# Side-chain preferences of a minibinder against pyroglutamyl-peptidase I like

An arginine in a surface loop of the target, pyroglutamyl-peptidase I like from Siluroidei, meets both a strand and a helix of an 81-residue minibinder. Every structure and binding effect described here is predicted by computation, not measured.

Target sequence: MDSCKPELIVVTGFGPFRQHLVNPSWEAVKGLKRMGLGDNIEIHIVEIPVCYSKAHQAIAELWHNLKPKVAIHVGIASGTKCIILEQTGKNSGYKDRDVCGICPADNCCIRGGAERLDSIIDMRSIAKHLKGLGLDVIYSRDAGRYLCDFVYYLSLNYGQRRAALIHVPACGSLASPERLVPQLQTIIQVMLCQLDTQRI

Starting binder: GLTAEMLVKMSQDEIAEELKKRGIEFVRDRVLLEGFEVIRLTLVKDGEEYIIKNYKESDDEAAVRKNLAEELEIAVKEFLD

The predicted pose of the binder on its target:
């Protein structure tokens, strides 16, 4: 890696859906952009609509046009107090309608695609490390078969598994940008460090 | 070891008892995920937590049971390694 060239990463949050006129994931992503990830990191942020077709197009375009080092997807998990690191995106089982009232064709991300795609980032080891530092972070292999999981699978597919999905709390003090954004910064920095050691 | 063929024939209570013999706690919670109420299944051992499945009570029981068995076979192997 040439130290004179900034690394490009993409970080996404989600747009409004149902009762959420302002999606906390997008607020956190905007806060992260303002805080930054270091002088040699360029952050491009994207707000993904809660619409399967538009989300698919957005993910395909970001990988085709931007070709980031990694894409980090941030979504909400309303019923949890912990940050969740998702290892796997799943291809099938998308039976819940988006904000347009539509499910994806064949209830899947990619017709004929593998049922699961794992990130090249080892989420289990990162979760253990961060928990040892006092962060309330847990590991998951089931992102829930809705827009977060859909986006994750597509990003893993188009980005050669160079993607991550982070589920964050949606309510309470832990969901505030003041608390959440520094934690996201730390988590993403650890992910980037892991990726740097793997490039050998 | 615990195979998907064995696990698909077991209730969640039976699975919990079998995992307990291996030092793994099988936790069941109701949570909201992206606006949907789901049942979340988590494995816990030595302070490490591992979410293996989220599903709705309205989901087809046989499909849930089959998928859970497949995910547990993978998760238990990974978790014990």
């Amino acid at each position: 890696m040439d130290s004179c060239k900034p690394e490009l990463i993409v970080v996404t949050g989600f747009g409004p859906f149902r009762q959420h006129l302002v999606n906390p994931s997008w607020e956190a992503v905007k806060g992260l952009k303002r805080m930054g990830l270091g002088d040699n990191i360029e952050i491009h942020i994207v707000e993904i609509p809660v619409c399967y077709s538009k989300a698919h197009q957005a993910i395909a375009e970001l990988w085709h046009n931007l070709k980031p080092k990694v894409a980090i997807h941030v979504g909400i998990a309303s019923g949890t107090k912990c940050i969740i690191l998702e290892q796997t995106g799943k291809n099938s089982g998308y039976k819940d309608r988006d904000v347009c009232g539509i499910c994806p064709a064949d209830n899947c991300c990619i017709r004929g695609g593998a049922e699961r795609l794992d990130s090249i980032i080892d989420m289990r080891s990162i979760a253990k490390h961060l928990k040892g530092l006092g962060l309330d972070v847990i590991y998951s292999r089931d992102a829930g078969r809705y827009l977060c999981d859909f986006v994750y699978y597509l990003s893993l597919n188009y980005g050669q598994r160079r993607a991550a999905l982070i589920h964050v709390p949606a309510c309470g003090s832990l969901a505030s940008p003041e608390r959440l954004v520094p934690q996201l910064q730390t988590i993403i920095q650890v992910m980037l460090c892991q990726l740097d050691t793997q490039r050998i | 070891g615990l195979t998907a063929e064995m696990l698909v024939k077991m209730s969640q209570d039976e699975i919990a008892e079998e995992l307990k013999k291996r030092g793994i706690e099988f936790v069941r919670d109701r949570v909201l995920l992206e606006g949907f109420e789901v049942i979340r299944l988590t494995l816990v051992k030595d302070g490490e937590e591992y979410i293996i499945k989220n599903y709705k009570e309205s989901d087809d029981e046989a499909a849930v049971r089959k998928n859970l068995a497949e995910e547990l076979e993978i998760a238990v192997k990974e978790f014990l390694d």

That arginine is R141. In the starting complex, the binder's third strand pairs through I51 with the backbone of target Y139 and R141, while its third helix offers carboxylates to target K90, R116 and R141. Binder residues 32 to 36 lie against the target around S78 and Y146. Each candidate mutates the running best, initially the starting binder, and is compared with it. Only mutations that raise predicted affinity are carried forward.

## 1. E49M

E49M leaves predicted affinity about the same. In the binder's third strand, glutamate forms a salt bridge with target K131 and rests against I138. Methionine keeps only the I138 contact, suggesting that the charge pair is dispensable.

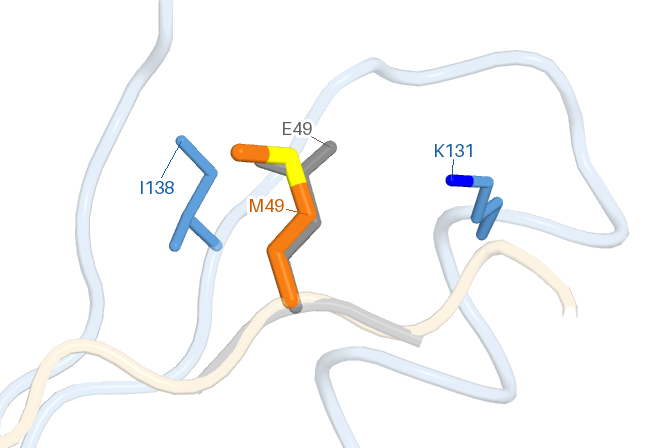
E49M beside target K131 and I138, with the old side chain gray, the new one orange and target residues blue. These views use one predicted model apiece and draw its polar contacts as dashes; the text counts only contacts that most of the models share.

## 2. L33V

With L33V, predicted affinity is lower. Leucine in the first strand sits against target A77, whereas the shorter valine only grazes S78. Binder E34 also loses target C148, and binder F36 loses Y146, although binder Y50 gains contact with S140. Leucine's reach probably helps seat the neighbouring loop.

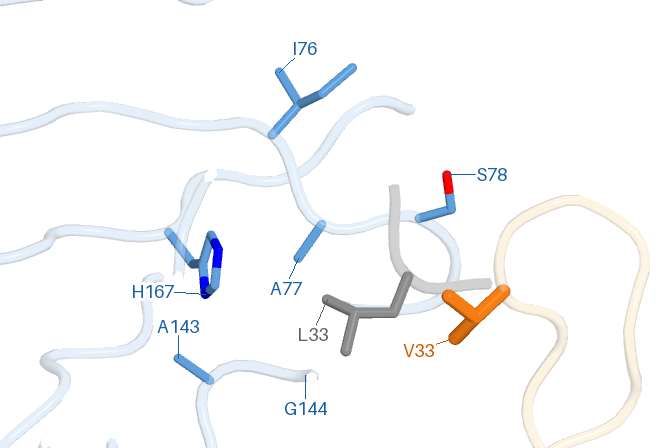
L33V amid target residues including A77, S78 and H167.

## 3. D46N

Predicted affinity is essentially unchanged by D46N. Neither aspartate nor its neutral amide counterpart makes lasting contact with the target from this binder loop, which plausibly explains the indifference.

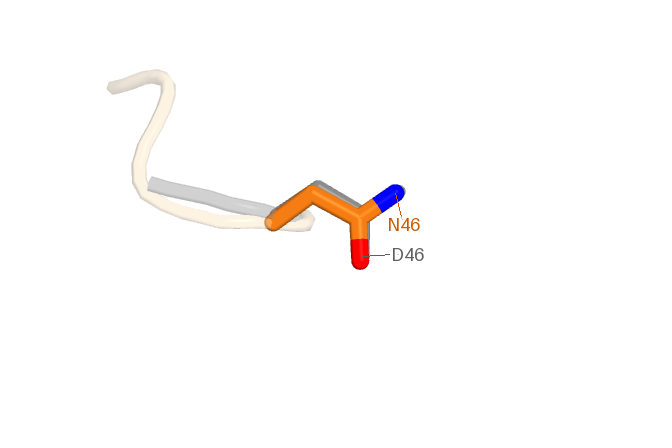
D46N, with no target residue near enough to draw.

## 4. L32T

L32T matches the running best in predicted affinity. The first-strand leucine makes backbone hydrogen bonds with target S78 and G79, while threonine simply leans on S78. Elsewhere, binder I74 gains contact with target R116 and binder F36 loses R18, so gains and losses may cancel.

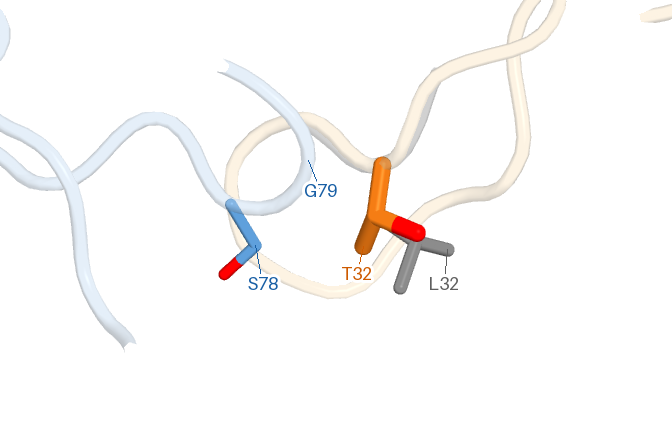
L32T next to target S78 and G79.

## 5. E34I

For E34I, predicted affinity is lower. The loop glutamate lies against target Y146 and C148 and hydrogen-bonds to the C148 backbone. Isoleucine, whose side chain cannot make that bond, touches target F17 instead. Binder L33, F36 and E49 also lose their respective contacts with A77, R18 and K131, suggesting that the disturbance spreads.

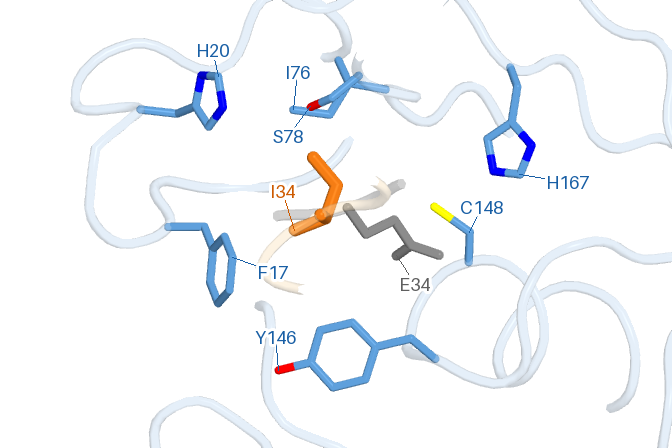
E34I with surrounding target residues, including F17, Y146 and C148.

## 6. L32P

L32P makes little difference to predicted affinity. Proline has no backbone amide hydrogen, and leucine's hydrogen bond with target S78 disappears. The bond with G79 survives, joined by packing against that glycine. As with threonine, the S78 bond appears expendable.

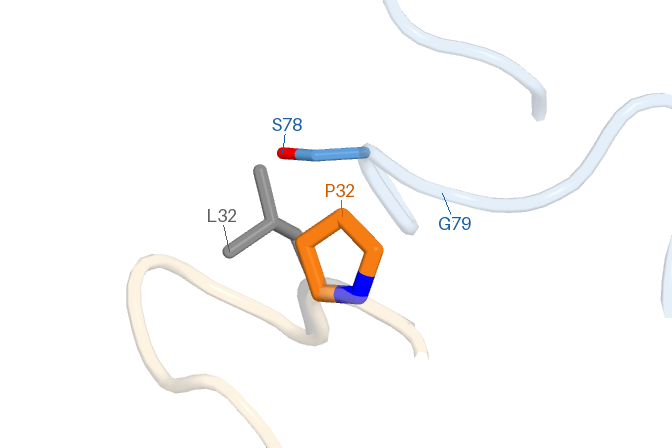
L32P alongside target S78 and G79.

## 7. E34Y+F79S

Together, E34Y+F79S leave predicted affinity roughly level. Tyrosine keeps glutamate's packing against target Y146 and C148, adds G144 and H167, and exchanges the C148 hydrogen bond for bonds with R18, A143 and H167. Elsewhere, the binder gains a salt bridge to R116 but loses contacts with A77 and K131. At binder position 79, both residues merely brush target R124.

Unlike isoleucine, tyrosine may be tolerated because it still occupies the Y146 and C148 patch, though the paired mutations could mask each other.

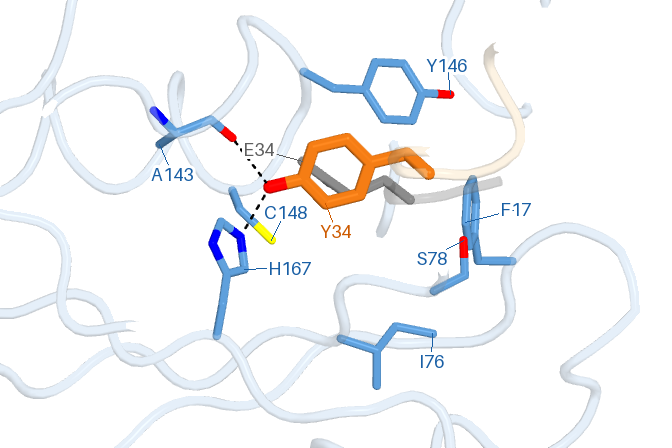
E34Y among target residues including A143, Y146, C148 and H167.

## 8. Y50I+I52V

Predicted affinity is higher with Y50I+I52V, and this candidate becomes the running best. In the third strand, tyrosine lies against target Y139 and R141, while isoleucine keeps only Y139. Position 52 skims target D142 before and after. Binder E71 gains a salt bridge with R141, and binder K53 gains one with D142 while approaching the like-charged R145. Binder G47 loses its hydrogen bond to K131.

Smaller side chains may give R141 room to meet the helix, but neither mutation can be credited alone.

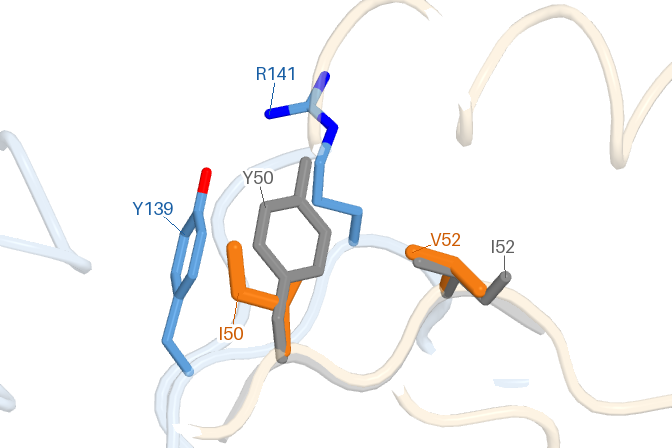
Y50I+I52V facing target Y139 and R141.

## 9. E71D

E71D has no appreciable effect on predicted affinity. Glutamate in the third helix pairs with target K90, R116 and R141. The shorter aspartate retains K90 and R116, loses R141 and sits near the acidic D142. The bridge to R141 therefore seems unlikely to explain the preceding gain by itself.

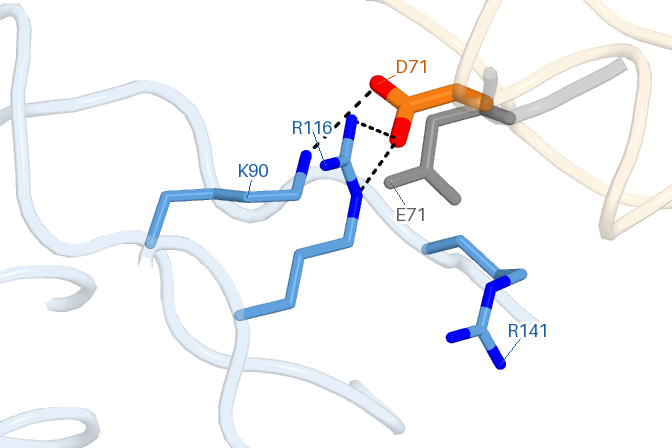
E71D with target K90, R116 and R141.

## 10. R40P

With R40P, predicted affinity is far lower. Arginine in the second strand only grazes target T80 and I84, and proline makes no persistent contact, so the contacts hardly explain the drop. Proline restricts the backbone and removes a hydrogen-bond donor, probably distorting the sheet that presents the binding residues.

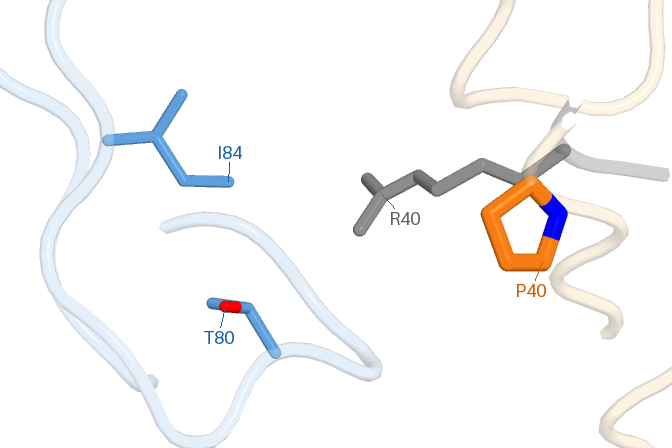
R40P near target T80 and I84.

## 11. E71S

Predicted affinity holds steady with E71S. Serine gives up glutamate's salt bridges to target K90, R116 and R141, keeping only glancing contact with K90 and R141. Surface charge pairs often barely repay the cost of shedding water, which may be the case here.

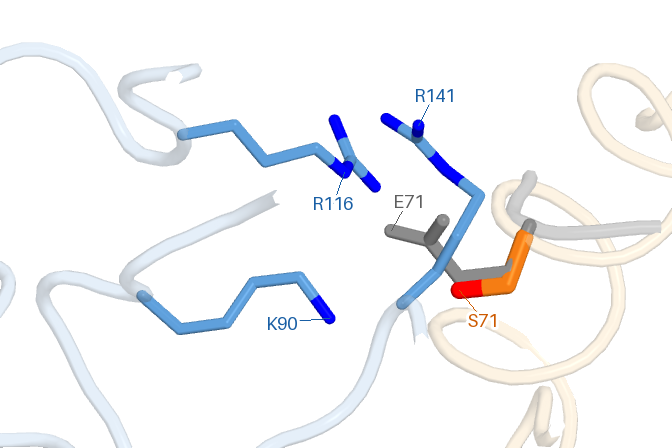
E71S opposite target K90, R116 and R141.

## 12. E78K

The charge reversal E78K yields similar predicted affinity. The third-helix glutamate touches and hydrogen-bonds to target Y139 and pairs with R141. Lysine loses these interactions but keeps the backbone hydrogen bond to target R124 and lies against that arginine, which may compensate.

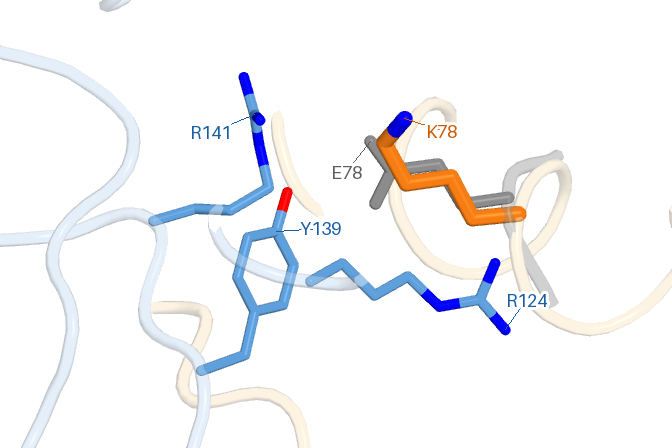
E78K beside target R124, Y139 and R141.

## 13. V52K+K53N

Predicted affinity is far lower for V52K+K53N. Where valine lightly touches target D142, lysine places a positive charge near R141. At position 53, asparagine removes both the salt bridge with target D142 and the close approach to R145. Binder E78 also loses its bridge to R141 and its packing against Y139. Repulsion between binder K52 and target R141 is a plausible cause, although V52K is not tested alone.

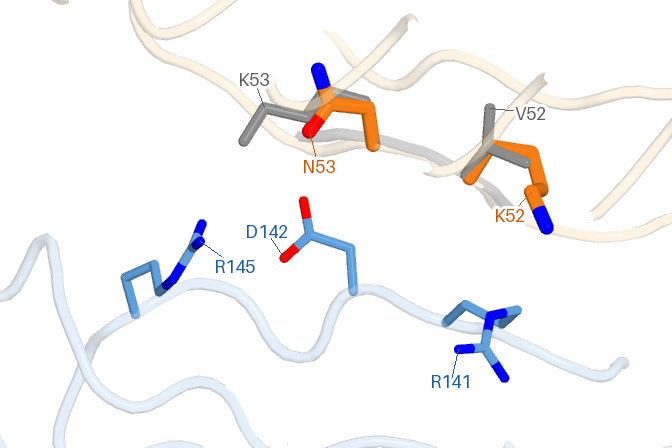
V52K+K53N with target R141, D142 and R145.

## 14. E48D

E48D scarcely moves predicted affinity. Glutamate in the third strand pairs with target R124 and rests on K128. Aspartate forms salt bridges with both, while binder E71 loses its bridge to R116. Either acid seems to suit this basic stretch of target helix.

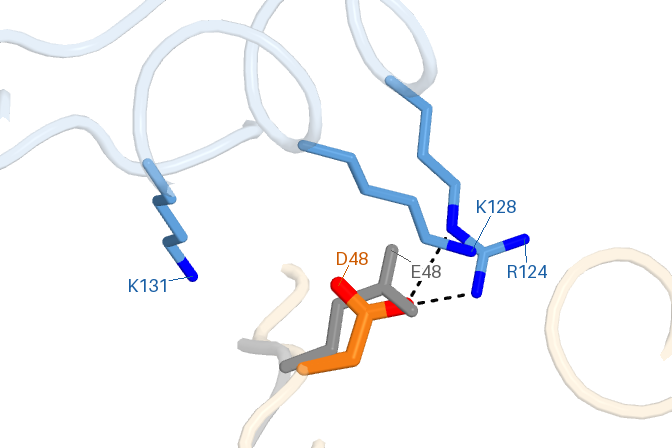
E48D next to target R124, K128 and K131.

## 15. F79L

F79L gives higher predicted affinity and joins Y50I+I52V in the running best. Phenylalanine and leucine alike make only marginal contact with target R124 from the third helix. However, binder E78 now packs against R124, and binder G47 regains its backbone hydrogen bond to K131. The benefit is probably indirect, perhaps because a smaller but still hydrophobic side chain lets the helix settle.

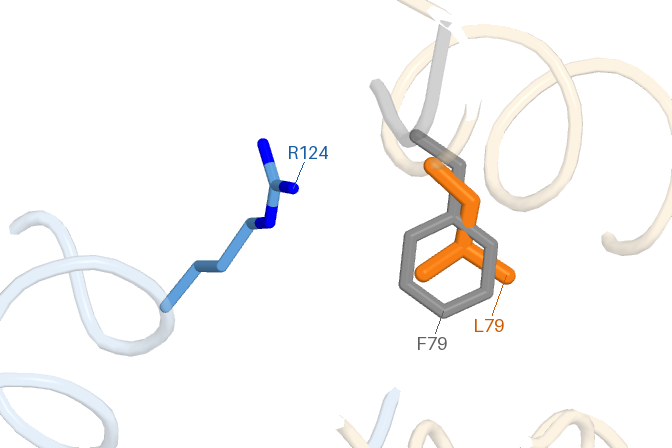
F79L near target R124.

## 16. F36I

After F36I, predicted affinity is comparable to that of the running best. The second-strand phenylalanine touches target R18, D96 and Y146. Isoleucine keeps D96 and Y146, and binder E34 gains a hydrogen bond to the target L147 backbone. An aromatic ring appears unnecessary here.

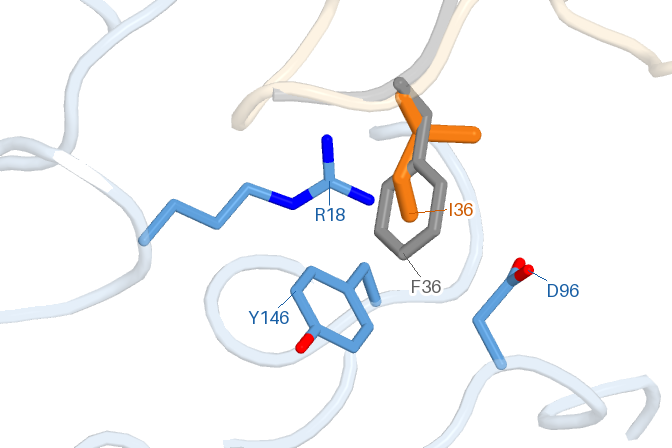
F36I with target R18, D96 and Y146.

## 17. K53A

For K53A, predicted affinity is higher, and the mutation is added to the running best. The third-strand lysine pairs with target D142 but also lies close to the positive R145. Alanine gives up both, only brushing D142. Binder N67 now hydrogen-bonds to target K90 and D142, and binder E71 packs against R141, although the bond from G47 to target K131 disappears. Relief of repulsion and crowding may outweigh the lost salt bridge.

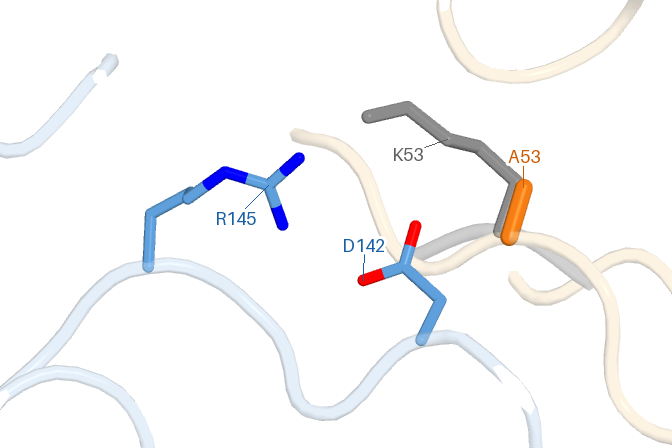
K53A beside target D142 and R145.

## 18. E70Q

E70Q leaves predicted affinity much as it is. Glutamate in the third helix forms a salt bridge with target R116, whereas neutral glutamine only skims E115 and R116. Like those at position 71, this charge pair seems to contribute little.

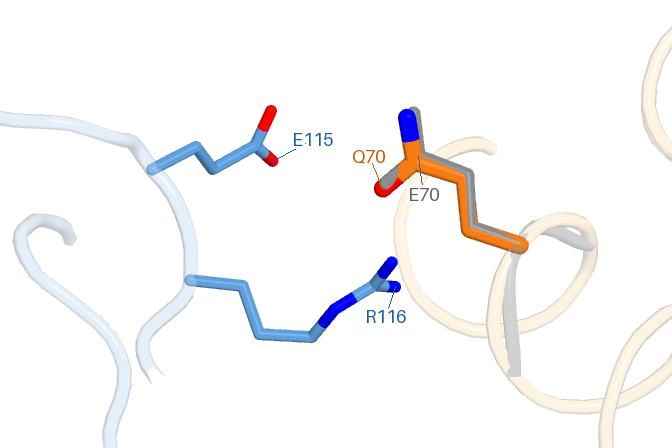
E70Q facing target E115 and R116.

## What the target favors

The best design overall is candidate 17, carrying Y50I+I52V+K53A+F79L, and its predicted affinity is far higher than that of the starting binder.

Final binder: GLTAEMLVKMSQDEIAEELKKRGIEFVRDRVLLEGFEVIRLTLVKDGEEIIVANYKESDDEAAVRKNLAEELEIAVKELLD

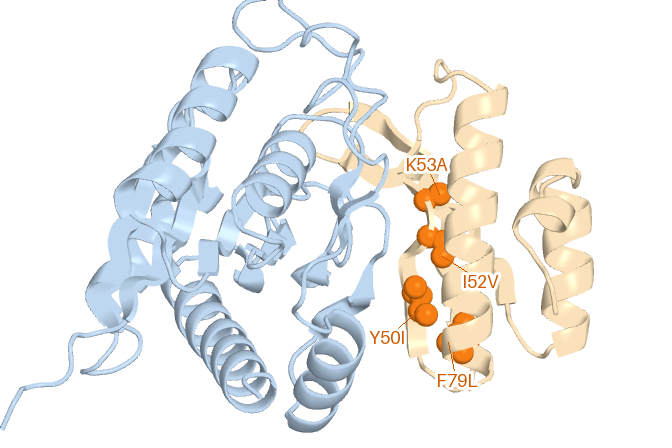
The whole final complex, with the target pale blue, the binder pale orange and side chains that differ from the start as orange spheres.

The confidently modelled interface centres on the binder's third strand. I51 pairs with the backbone of target Y139 and R141 and packs against I84, I138 and S140, while binder N54 hydrogen-bonds to D142; neither binder position is varied. Around them, the predictions favor compact, uncharged side chains: isoleucine at 50 together with valine at 52, and alanine at 53. They also favor leucine at 33 and 79, and a residue at 34 that can both hydrogen-bond and pack against target Y146 and C148. Position 36 accepts either hydrophobic residue tried and 48 either acid, while the salt bridges from 49, 70, 71 and 78 appear individually dispensable.

The predictions argue against valine at 33, isoleucine at 34, proline within the second strand at 40 and, probably, positive charge at 52 or 53, where the binder faces target R141 and R145.